# Mutating a minibinder against bacterial dihydrofolate reductase

The target is a bacterial dihydrofolate reductase: MAEPAPRPRPLALIAAVGRGGVIGRSDGHFGLPWHLPEDLAHFKRLTKGHAILMGRRTHEAIGRPLPKRRNIVLTRDPAARFEGCEVAHDLDAALALCADDPLPFVIGGANVYAQALERCTVLYLTEVDREAAGDVRFPAFDREAFQEVERRAGETEGVTFVTLRRRGADGELREG

The starting design is a 63-residue minibinder: RLTEEVMKKMSREQLKKLYEKLPPILRKAYGDGSKKSREQLYNIVVFYYTFMIIVGDIEFEVQ

Every structure and outcome here reflects how a computer model sees the interface, and none comes from a laboratory measurement.

Round 1. E4W, in the binder's first helix, has a neutral predicted effect. Glutamate lies against the target's H35 and hydrogen bonds to it, and tryptophan does the same. The larger ring finds no new partner, and the starting design is kept.

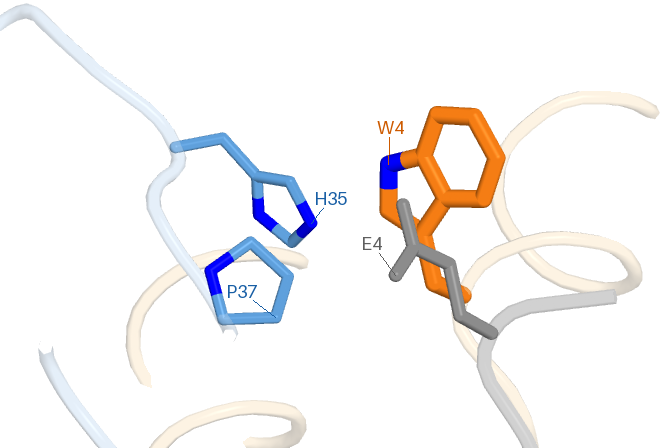
E4W with target residues H35 and P37, showing the old side chain in gray, the new one in orange and the target's residues in blue. Each close-up shows one of several predicted models, with close polar atoms joined by dashes; a bond that most other predictions lack is treated as absent in the text.

Round 2. For V55W, in the fourth helix, the predicted effect is negative. Valine rests on the target's L40, F43 and L66. Tryptophan keeps these partners, reaches K44 and I107, and hydrogen bonds to T47 and the F43 backbone. However, the binder's F51 loses target L66, suggesting that the bulky ring disturbs neighboring hydrophobic packing. Valine stays.

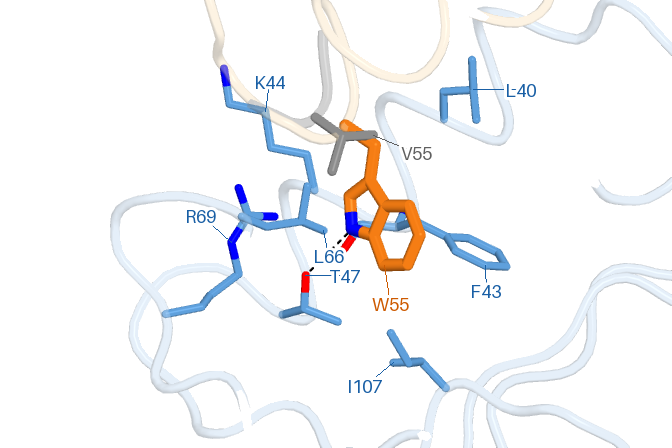
V55W with target residues L40, F43, K44, T47, L66, R69 and I107.

Round 3. The predicted effect of L26A, in the third helix, is negligible. Leucine touches the target's F30 and A61, whereas alanine only grazes E60 and G63. The binder's I25 picks up target G63 and F82, which may offset the loss. The mutation is not kept.

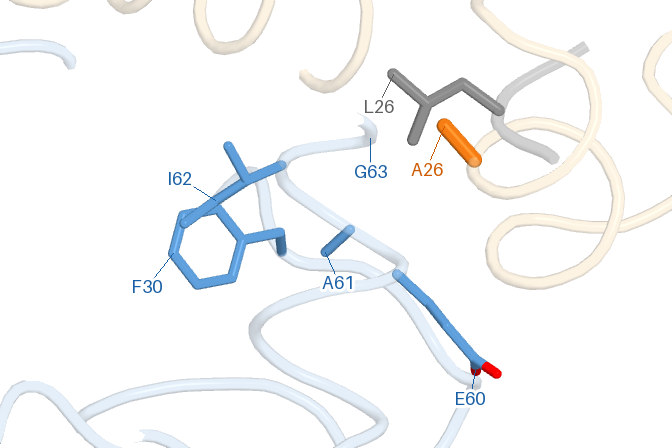
L26A with target residues F30, E60, A61, I62 and G63.

Round 4. T50S, in the fourth helix, has a positive predicted effect. Threonine presses against the target's H35, while serine, a methyl group smaller, merely brushes H35 and L40. Elsewhere, the binder's I25 gains target R57 and A61, and its Y48 hydrogen bonds to the backbone of target I62, although its D57 loses a salt bridge to target K48. Less bulk may let the helix settle more favorably. This becomes the best design so far.

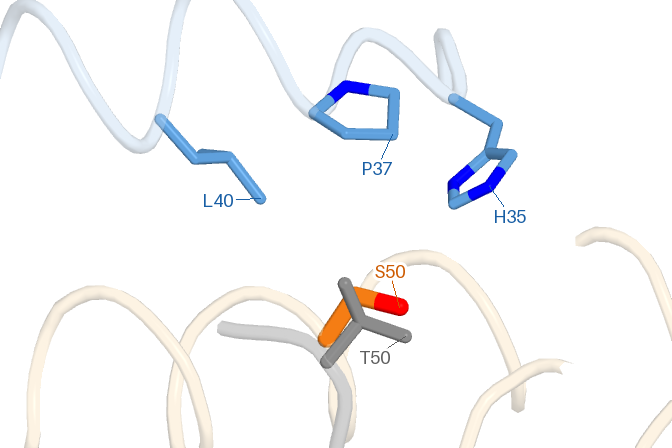
T50S with target residues H35, P37 and L40.

Round 5. With G56F, at the end of the fourth helix, the predicted effect is strongly negative. Glycine hardly meets the target's P67, while phenylalanine spreads over I62, R64, P65, L66 and P67. Yet the contacts that the binder's I25 and Y48 gained in round 4 disappear. The ring may wedge the proteins apart, or the helix end may need glycine's backbone freedom. Glycine is retained.

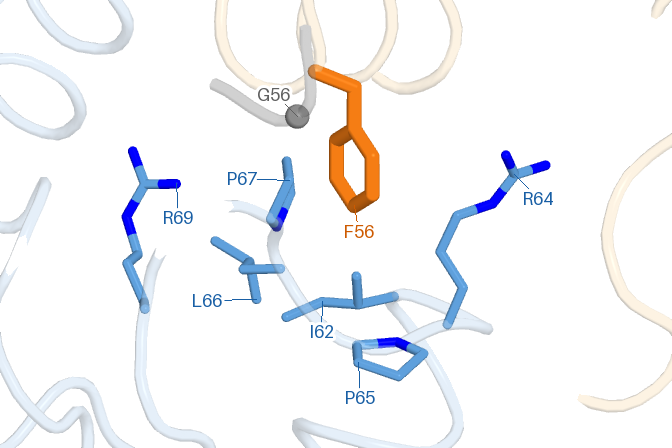
G56F with target residues I62, R64, P65, L66, P67 and R69.

Round 6. Y48L, in the fourth helix, has a strongly negative predicted effect. Both side chains touch the target's F30, but leucine has no hydroxyl to hydrogen bond with the I62 backbone. The binder's I25 also loses target R57 and A61, and its F47 loses G31. Tyrosine, which stays, appears to steady the interface by spanning separate parts of the target.

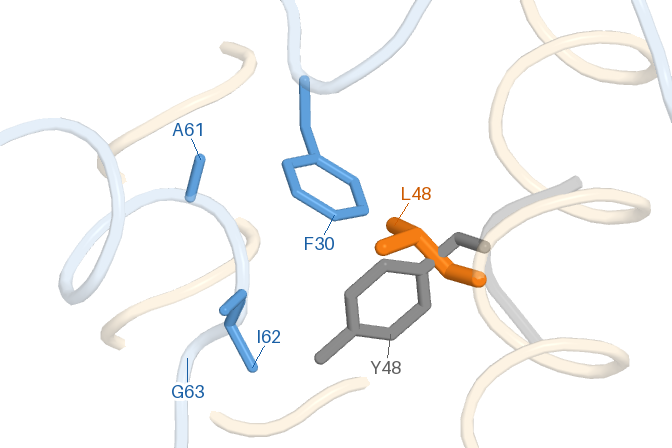
Y48L with target residues F30, A61, I62 and G63.

Round 7. The predicted effect of M52L, in the fourth helix, is positive. Methionine contacts the target's I62 and R64, and leucine keeps only R64. Nearby, the binder's D57 recovers its salt bridge to target K48, and its I58 gains target P67. The more compact leucine may give the following loop room to approach. The best design so far is now T50S + M52L.

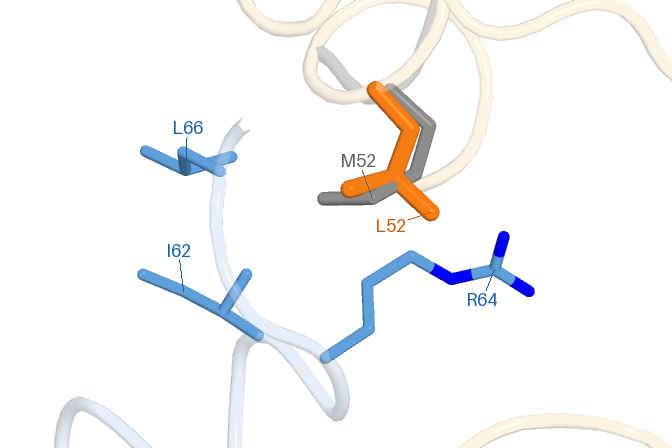
M52L with target residues I62, R64 and L66.

Round 8. For I58D, in the loop after the fourth helix, the predicted effect is negative. Isoleucine lies against the target's R64 and P67. Aspartate forms a salt bridge with R64 but gives up that packing. An exposed charge pair competes with water and probably returns less than the nonpolar contact it replaces, so isoleucine remains.

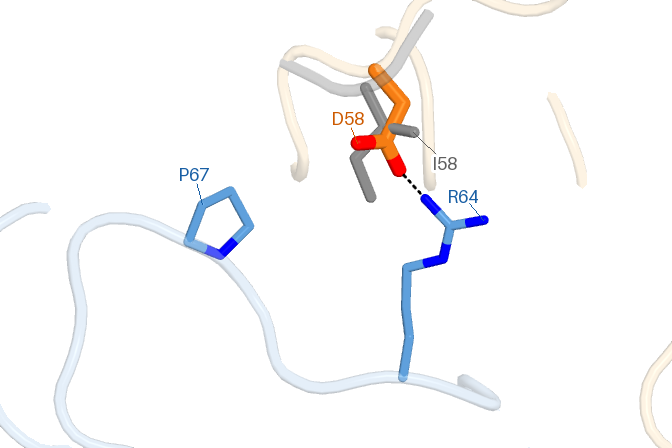
I58D with target residues R64 and P67.

Round 9. F60Y, farther along that loop, has a neutral predicted effect. Phenylalanine touches the target's R64, while tyrosine holds no lasting contact with the target. This peripheral interaction seems to contribute little, and the best design so far is unchanged.

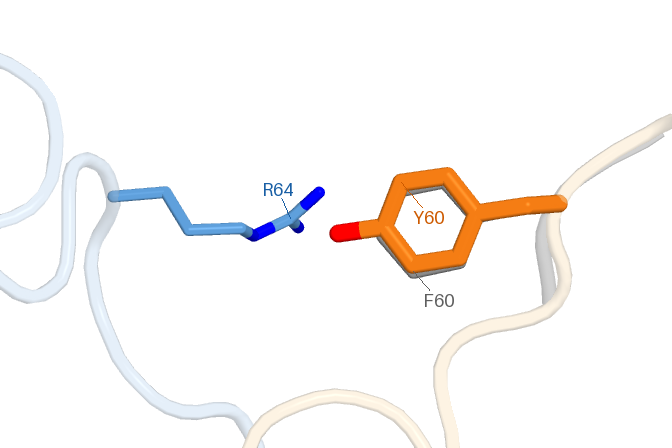
F60Y with target residue R64.

Round 10. The predicted effect of F47Y, in the fourth helix, is negligible. Phenylalanine sits against the target's F30, L32 and P33. Tyrosine loses P33 but adds a hydrogen bond to the L32 backbone. The exchange appears roughly even, and it is not adopted.

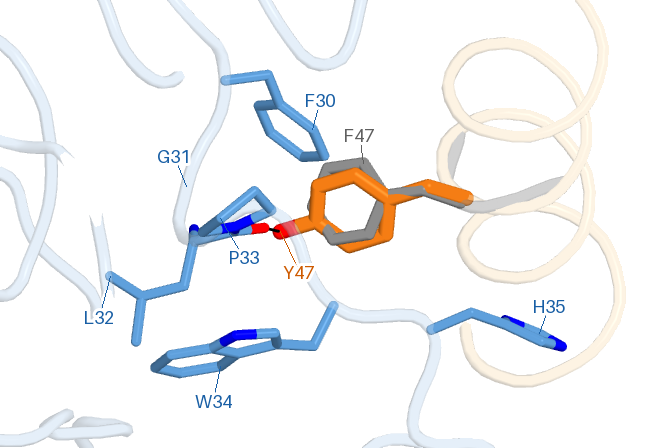
F47Y with target residues F30, G31, L32, P33, W34 and H35.

Round 11. For A29S, in the third helix, the predicted effect is neutral. Alanine touches the target's G28. Serine instead hydrogen bonds to the backbone of target D27, and its own backbone bonds to target R25. These bonds may do little more than replace bonds to water. Alanine stays.

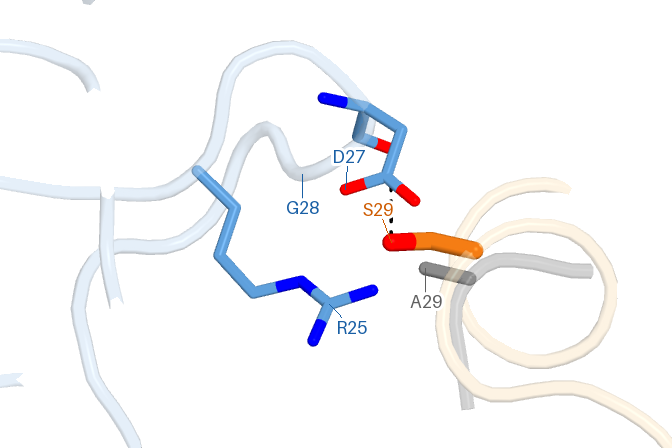
A29S with target residues R25, D27 and G28.

Round 12. P23Y, in the loop before the third helix, has a strongly negative predicted effect. Proline rests on the target's G63, but tyrosine finds no stable partner. The binder's I25 also loses target R57, and its L26 loses F30 and A61. Proline's rigid ring probably helps position the start of the helix, and it is retained.

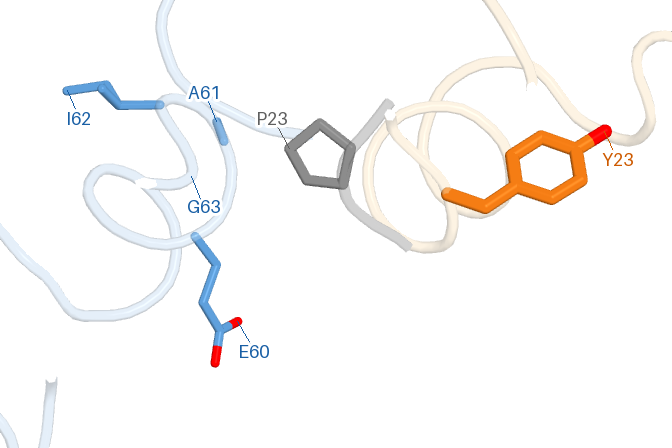
P23Y with target residues E60, A61, I62 and G63.

Round 13. With E4A, the predicted effect is neutral. Alanine gives up glutamate's hydrogen bond to the target's H35 and scarcely reaches that residue, while the binder's I58 loses target P67. Taken with round 1, this suggests that position 4 tolerates very different side chains. Glutamate remains.

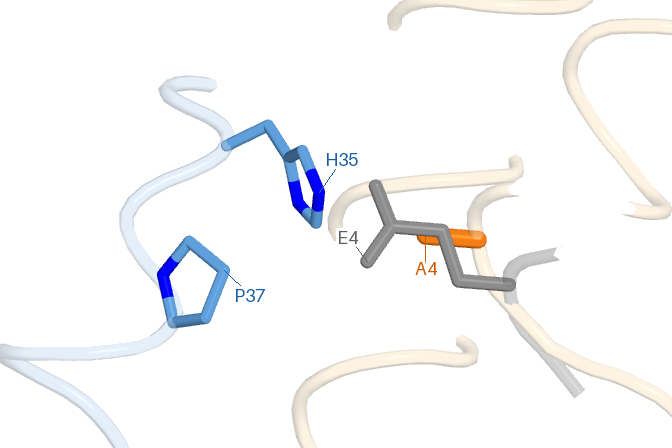
E4A with target residues H35 and P37.

Round 14. L52V has a negative predicted effect. Leucine lies firmly against the target's R64, whereas valine only skims I62 and R64. Valine is probably too short here, and its branching next to the backbone is also less suited to a helix. Leucine is kept.

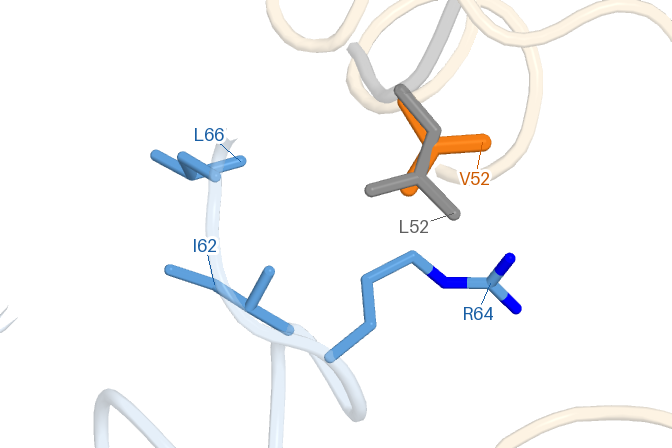
L52V with target residues I62, R64 and L66.

Round 15. The predicted effect of A29T is negligible. Like serine, threonine trades alanine's contact with the target's G28 for hydrogen bonds with R25 and the D27 backbone, and it also leans on R25. Neither small polar residue improves on alanine, which stays.

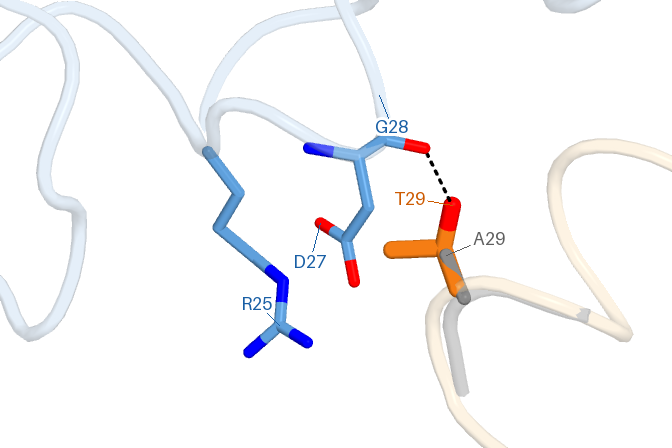
A29T with target residues R25, D27 and G28.

Round 16. For D57G, just past the fourth helix, the predicted effect is neutral. Aspartate forms salt bridges with the target's K44 and K48, and glycine keeps no steady hold on the target. As in round 8, surface charge pairing appears to be worth little. The best design so far still carries aspartate.

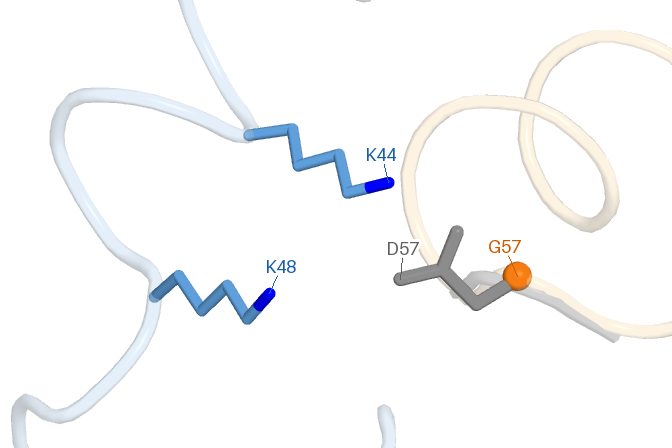
D57G with target residues K44 and K48.

Round 17. L52W has a strongly negative predicted effect. Tryptophan keeps leucine's contact with the target's R64, adds I62 and L66, and hydrogen bonds to the I62 backbone. But the binder's Y48 no longer rests against target I62, and its I58 loses R64 and P67. The large ring seems to crowd out its neighbors. Leucine, longer than valine and more compact than methionine or tryptophan, remains in place.

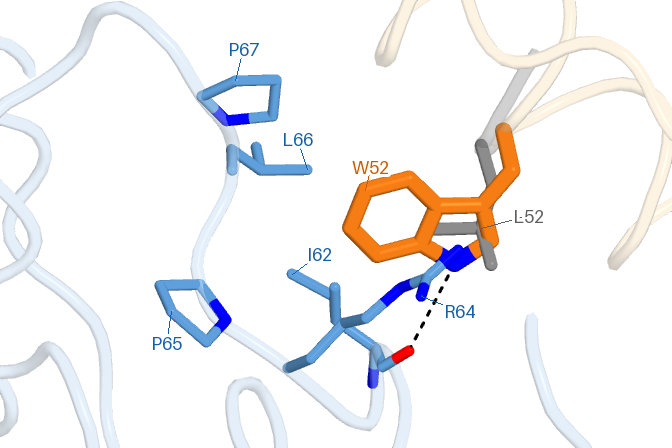
L52W with target residues I62, R64, P65, L66 and P67.

Round 18. For F47Q, the predicted effect is positive. Glutamine keeps phenylalanine's contact with the target's F30 and replaces its packing against L32 and P33 with hydrogen bonds to the backbone of F30, L32 and W34. The binder's A29 also gains target H29. A flexible amide can both donate and accept hydrogen bonds, so it may match this loop more fully than tyrosine's hydroxyl does. The mutation is kept.

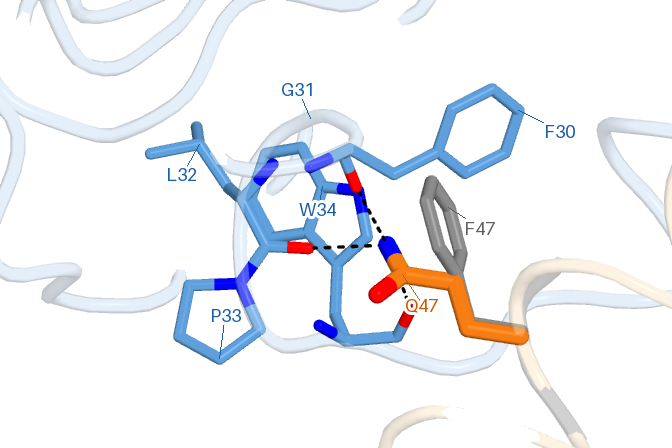
F47Q with target residues F30, G31, L32, P33 and W34.

The best design overall is F47Q + T50S + M52L. Relative to the start, the predicted effect is strongly positive, and the interface is modelled with confidence.

Its sequence is: RLTEEVMKKMSREQLKKLYEKLPPILRKAYGDGSKKSREQLYNIVVQYYSFLIIVGDIEFEVQ

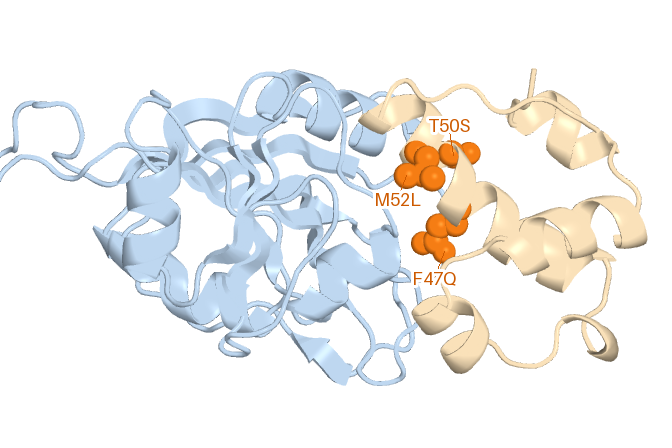
The final complex, with the target in pale blue, the binder in pale orange and the side chains that differ from the start as orange spheres.

The predictions favor a binder whose fourth helix lays closely fitting nonpolar side chains on the target. The binder's F51, I54 and V55 together cover the target's L40, F43, L66 and neighboring residues, although only V55 was varied. Beside them, the predictions prefer a medium-sized leucine at 52 against target R64, and a nonpolar isoleucine at 58 against target R64 and P67. Serine is favored over threonine at 50, glycine over phenylalanine at 56, and proline over tyrosine at 23.

The polar groups that appear to matter reach the target's backbone from this same helix: glutamine at 47 for the loop from F30 to W34, and tyrosine at 48 for I62. Binder positions 4, 26, 29, 57 and 60 tolerate the substitutions tried. The changes to avoid, as predicted, are large aromatic rings at 23, 52, 55 and 56, shortening the side chain at 52 to valine, replacing tyrosine at 48 with leucine, and trading the packing at 58 for a salt bridge. On this target, a side chain that gains contacts can still have a negative predicted effect when its neighbors lose theirs.